Mutations in an antibody Fv against Cellulomonas polyketide cyclase

The target is a polyketide cyclase from Cellulomonas, possibly one domain of it.

Target sequence: MGRVTSIPIDAVVRSFPVDAATAWELVADLRNHERWIPLTRVSLDGPARVGARVTAVSGPFARRGFPGLADVMTIDRYDPPAGAEPGVATFTKTGHVLKGHASIVVVAAGPSSSRVFWSEDVYLAGPLPRRLTGALVSPFLGAMVRYALMRARQDARATDRLRNR

Starting antibody, VH and VL, each numbered sequentially from its first residue: VH: EVQLVESGGDLVKPGGSLKLSCAASGFTFSNYWMSWVRQTPDKRLEWVATINEAGDDTYYPDSVKGRFTISRDNAKNTLYLQMSSLKSEDSAMYYCARPDYINDTYFEYWGQGTLVTVSA VL: DIVMTQSPSSLTVTAGEKVTMSCTSSQSLSDKDKTINYLTWYQQKPGQPPKVLIYWASKRASGVPDRFTGSGSGTDFTLTISSVQAEDLAVYYCQNAYRPPWTFGGGTKLELK

No laboratory measurements were used: the structures, and every effect on binding described here, are computational predictions.

1. The first mutant carried I36T in CDR-L1 of VL, and it was predicted to be deleterious. In the starting design, VL I36 packed on target A84, which sits in a loop. No reliable pose was obtained for the mutant, so the fate of that contact is unknown. Threonine is more polar than isoleucine, and that may have suited a contact with an alanine less well. The starting design remained the working design.

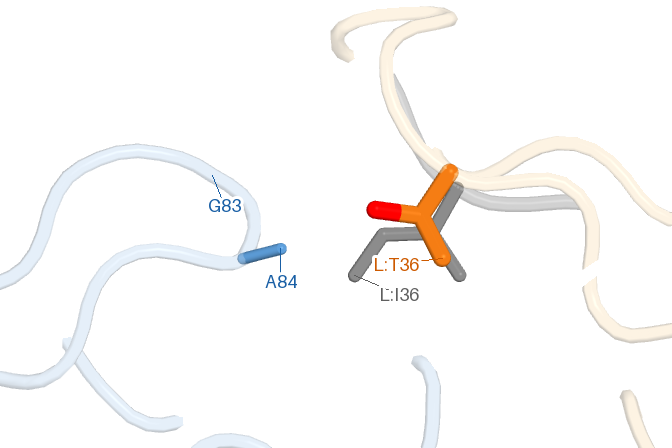
VL I36T near target G83 and A84, with the old side chain in gray, the new one in orange and the target residues in blue. In every panel, a dashed line is a polar contact in that particular model; the text goes by what most predictions agree on, which may be fewer bonds.

2. The next mutant combined VH A54I in CDR-H2, VH D104A in CDR-H3 and VL I36L. The combination was predicted to be deleterious, and the working design stayed as it was. Before the change, VH A54 only grazed target R14, VH D104 sat at the edge of A109, S113 and R115, and VL I36 packed on A84. The mutant's interface could not be modelled with confidence, so the contacts do not explain the loss. Leucine is as greasy as isoleucine but differently shaped, which may have mattered; equally, the fault may have lain with either VH mutation.

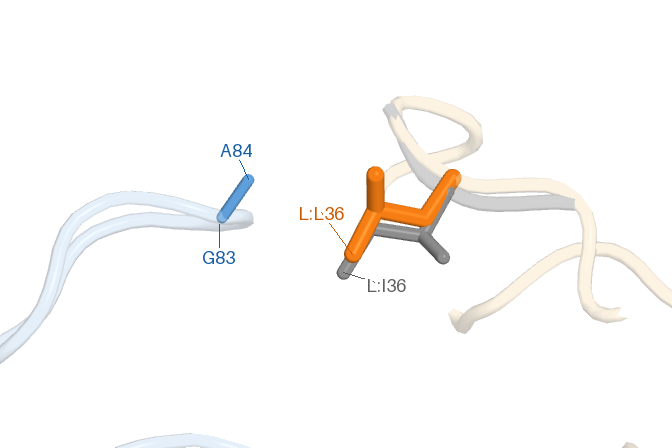
VL I36L laid onto the earlier design's pose, beside target G83 and A84.

3. This mutant paired two CDR-H3 mutations, VH P99L and D104A, and the modelled interface improved greatly. It became the working design. Neither P99 nor L99 made a steady contact with the target. At position 104, the aspartate had lain loosely near R115, whereas the alanine packed on it. Nearby, the side chain of VH N103 gained an H-bond to the backbone of A108. Losing an acid beside an arginine is not an obvious gain, so charge does not explain the result; a small side chain may simply have fitted more closely. The two mutations were not separated, and L99 may have helped without touching the target.

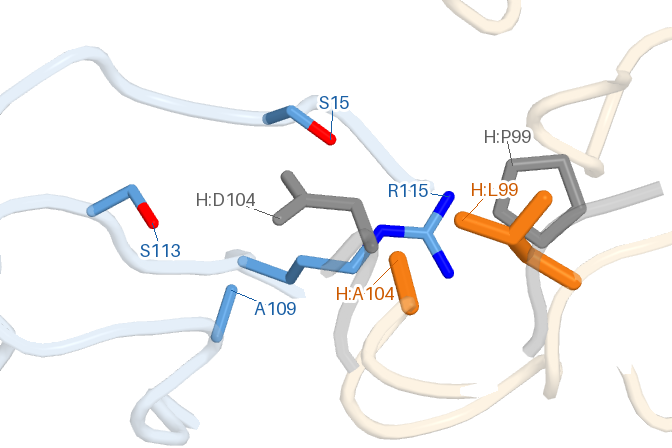
VH P99L and D104A, with target S15, A109, S113 and R115.

4. VH A54D and I102W came next, and together they were predicted to be deleterious. The working design was kept. The new D54 did form a salt bridge with target R14, but VH E53 and D56 both lost theirs with the same arginine. In CDR-H3, I102 had packed on I7 and V107; W102 packed on V4 and F117 instead, and its backbone H-bonded to R115. New contacts from VH N31 and Y101 did not rescue the mutant. One reading is that a third acid near R14 competed with the two already there, adding little. The tryptophan may also have been too large, and the pair cannot be untangled.

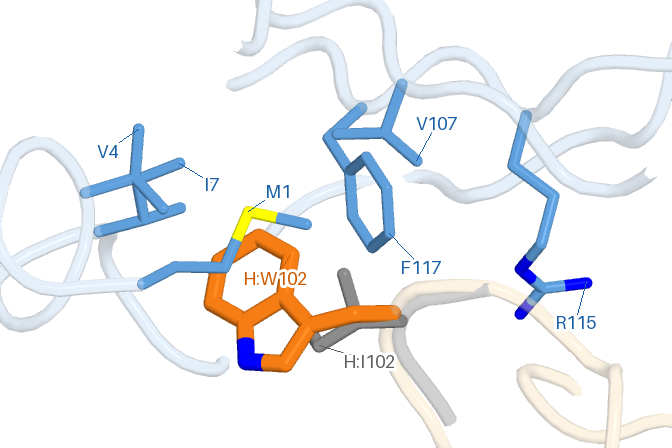
VH I102W, with target M1, V4, I7, V107, R115 and F117.

5. The fifth mutant carried VH Y101L and T105V in CDR-H3 and VL Y38F in CDR-L1. It was predicted to be strongly deleterious, and the working design was unchanged. L101 still packed on F117, added V13, and kept its backbone H-bond to R115. The VL side fared differently. The side chain of Y38 had H-bonded to the backbone of G110 and packed on G110 and P111; F38 held neither contact steadily. The whole pose shifted, and VL I36 and W56 both came away from A84. Phenylalanine lacks tyrosine's hydroxyl, so the lost H-bond is a plausible contributor, though the other two mutations may share the blame.

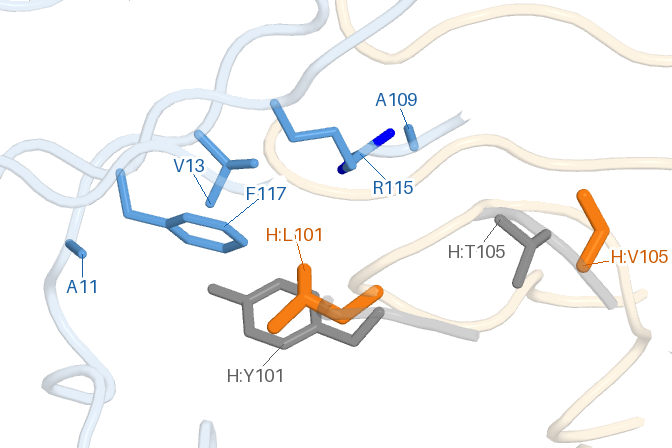
VH Y101L and T105V, with target A11, V13, A109, R115 and F117.

6. A single mutation followed, VH N103R in CDR-H3, and it was predicted to be deleterious. N103 therefore stayed in the working design. The arginine looked well occupied: its side chain H-bonded to the backbones of A84 and A108 and packed on V107 and A108. Yet VL Y38 lost both its H-bond to the backbone of G110 and its packing on P111. The longer, bulkier side chain may have gained its own contacts at the expense of the VL contacts nearby.

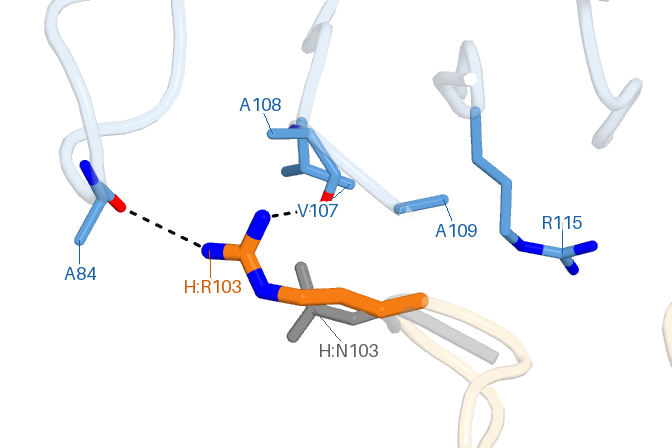
VH N103R, with target A84, V107, A108, A109 and R115.

7. VH N31M in CDR-H1 was tested with VH A104S in CDR-H3, and the pair was predicted to be neutral. Neither was carried forward. M31 repeated what N31 had done, packing on V13 and H-bonding to R115 through its backbone. Since that H-bond does not use the side chain, it is unsurprising that it survived the swap. S104 exchanged alanine's packing on R115 for an H-bond to the same residue, an apparently even trade.

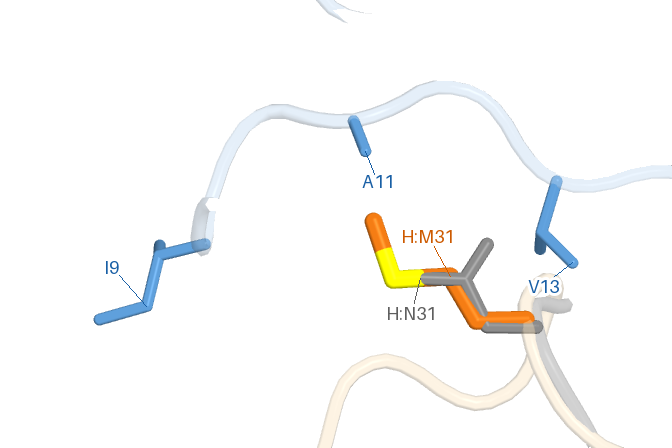
VH N31M, with target I9, A11 and V13.

8. Three VH mutations were combined here: W33Q in CDR-H1, E53Y in CDR-H2 and I102W in CDR-H3. The mutant was predicted to be strongly deleterious, leaving the working design in place. That design had W33 packing on and H-bonding to S15, E53 forming salt bridges with R14 and R115 as well as H-bonds to S15, and I102 packing on I7 and V107. No trustworthy pose emerged for the mutant. Tyrosine cannot supply glutamate's negative charge between two arginines, which probably hurt, but the three effects were not isolated.

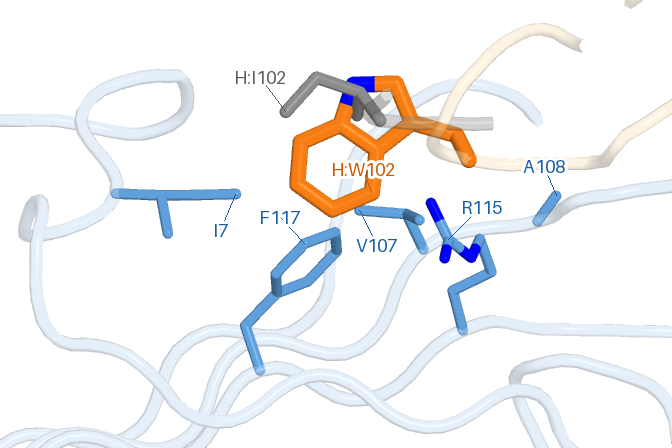
VH I102W laid onto the earlier design's pose, with target I7, V107, A108, R115 and F117.

9. VH I102M, tested alone, was predicted to be neutral, and I102 was retained. Methionine still packed on I7 but no longer on V107. Both side chains are greasy and of moderate size, which may be why the exchange cost so little.

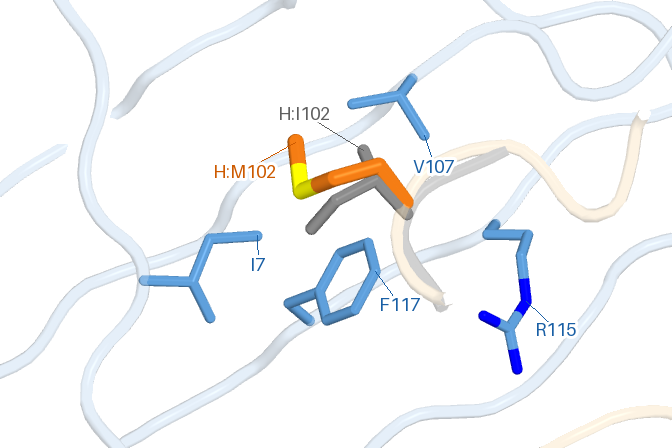
VH I102M, with target I7, V107, R115 and F117.

10. The tenth mutant joined VH E53D and A54I in CDR-H2 to Y101Q in CDR-H3. It was predicted to be strongly deleterious, and the working design stood. E53 had bridged R14 and R115 while H-bonding to S15; A54 had merely brushed R14; Y101 had packed on F117. The new contacts could not be modelled reliably. Aspartate keeps the charge but is shorter than glutamate, and glutamine lacks tyrosine's aromatic ring, so either change could have weakened the interface.

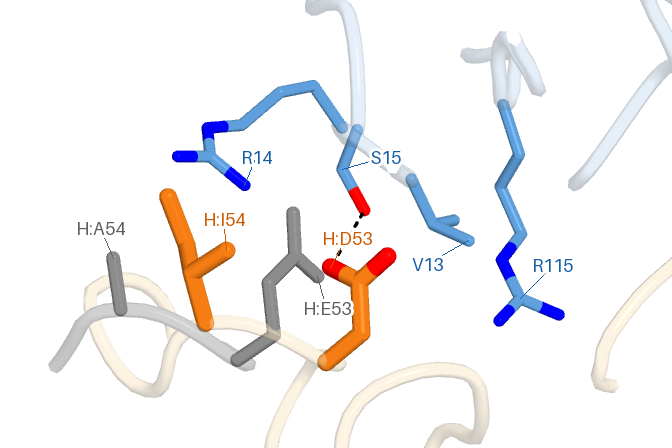
VH E53D and A54I, with target V13, R14, S15 and R115.

11. VH L99D and A104L were combined with VL Y98V in CDR-L3, and the result was predicted to be strongly deleterious. None was kept. L99 had no steady target contact to lose, A104 had packed on R115, and VL Y98 had packed on P111. With no dependable pose, the cause stays open. Leucine may have been too bulky at 104, and valine offers less surface than tyrosine against a proline.

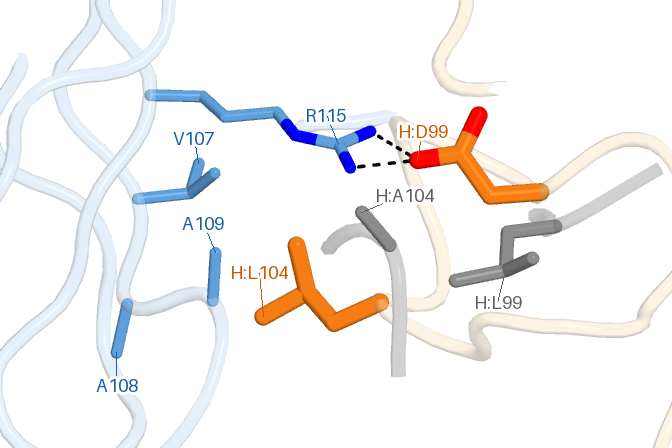
VH A104L and L99D, with target V107, A108, A109 and R115.

12. Next came VH E53G and D56Q, both in CDR-H2, predicted together to be strongly deleterious. The working design was retained. E53 had made salt bridges with R14 and R115, and D56 with R14 and R153. The mutant gave no reliable pose, but both mutations removed a negative charge facing arginines, and that is the likeliest reason for the loss.

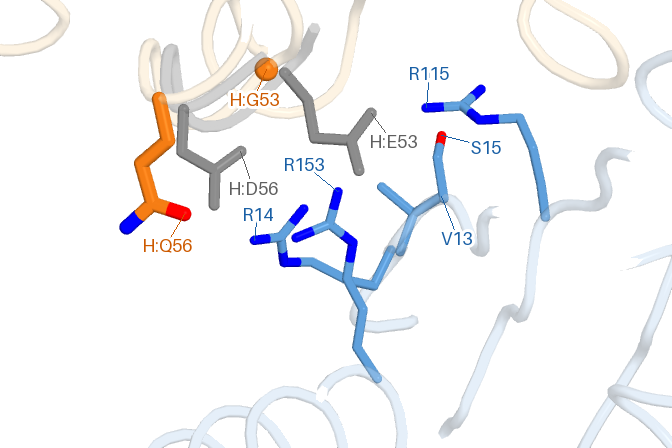
VH E53G and D56Q laid onto the earlier design's pose, with target V13, R14, S15, R115 and R153.

13. VH A54I was then tested by itself and was predicted to be beneficial, so I54 entered the working design. The isoleucine packed on R14, where alanine had barely reached. In exchange, E53 and D56 lost their salt bridges with R14, though E53 kept R115 and D56 kept R153. Greasy contact with the carbon chain of R14 may have outweighed the lost charge pairs.

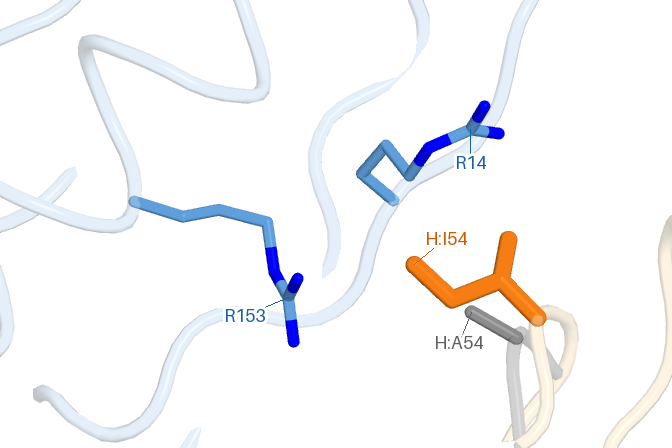
VH A54I, with target R14 and R153.

14. The last mutant combined VH W33N in CDR-H1, VH T105V in CDR-H3 and VL P100Y in CDR-L3. It was predicted to be beneficial and became the working design. N33 H-bonded to both S15 and R115, whereas W33 had packed on and H-bonded to S15 alone. V105 packed on A109, replacing the threonine side chain's H-bond to that residue's backbone. Y100, like P100, made no steady contact. Elsewhere, VL T35 gained an H-bond to the backbone of A84. A smaller polar residue may suit the space beside S15 and R115, but the gain belongs to the trio, not to any one member.

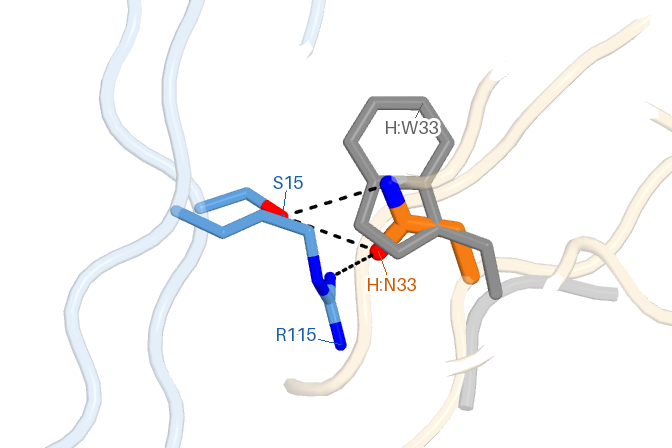
VH W33N, with target S15 and R115.

This last mutant was the best design overall, predicted to be far better than the starting antibody. It carries VH W33N, A54I, P99L, D104A and T105V, and VL P100Y.

Final antibody, VH and VL: VH: EVQLVESGGDLVKPGGSLKLSCAASGFTFSNYNMSWVRQTPDKRLEWVATINEIGDDTYYPDSVKGRFTISRDNAKNTLYLQMSSLKSEDSAMYYCARLDYINAVYFEYWGQGTLVTVSA VL: DIVMTQSPSSLTVTAGEKVTMSCTSSQSLSDKDKTINYLTWYQQKPGQPPKVLIYWASKRASGVPDRFTGSGSGTDFTLTISSVQAEDLAVYYCQNAYRYPWTFGGGTKLELK

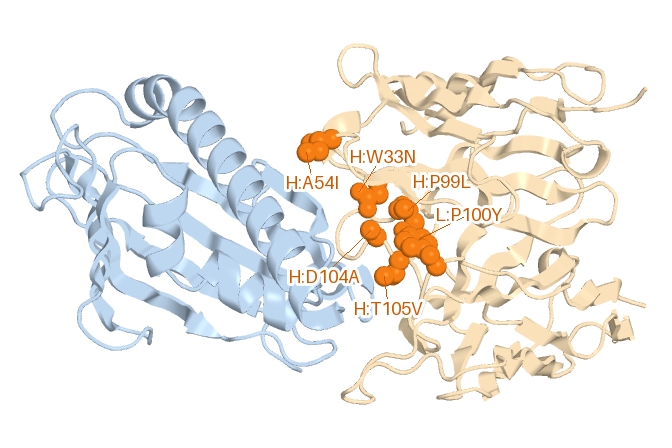
The whole final complex, with the target in pale blue, the binder in pale orange and the side chains that differ from the start as orange spheres.

What does this target want from a binder? The predictions favor acids in CDR-H2 facing its arginines: E53 toward R115 and S15, and D56 and D57 toward R153 and R157. Every mutant that changed E53 fared much worse, though never with E53 changed alone. Position 54 favors a greasy isoleucine against R14; aspartate there came with a loss, in company with I102W.

In CDR-H3, position 102 accepts isoleucine or methionine, while tryptophan appeared only in losing combinations. Position 103 favors asparagine over arginine. Position 104 seems to want something small, alanine or serine, and Y101 is best left alone, on the evidence of combined mutations. At position 33, asparagine came with a gain and glutamine with a loss, so polarity alone is no guide.

On VL, the predictions favor keeping I36 against A84, and probably Y38 and Y98 against the G110 and P111 stretch. Above all, they warn against judging a mutation by its own new contacts: N103R gained several, and the modelled interface still deteriorated.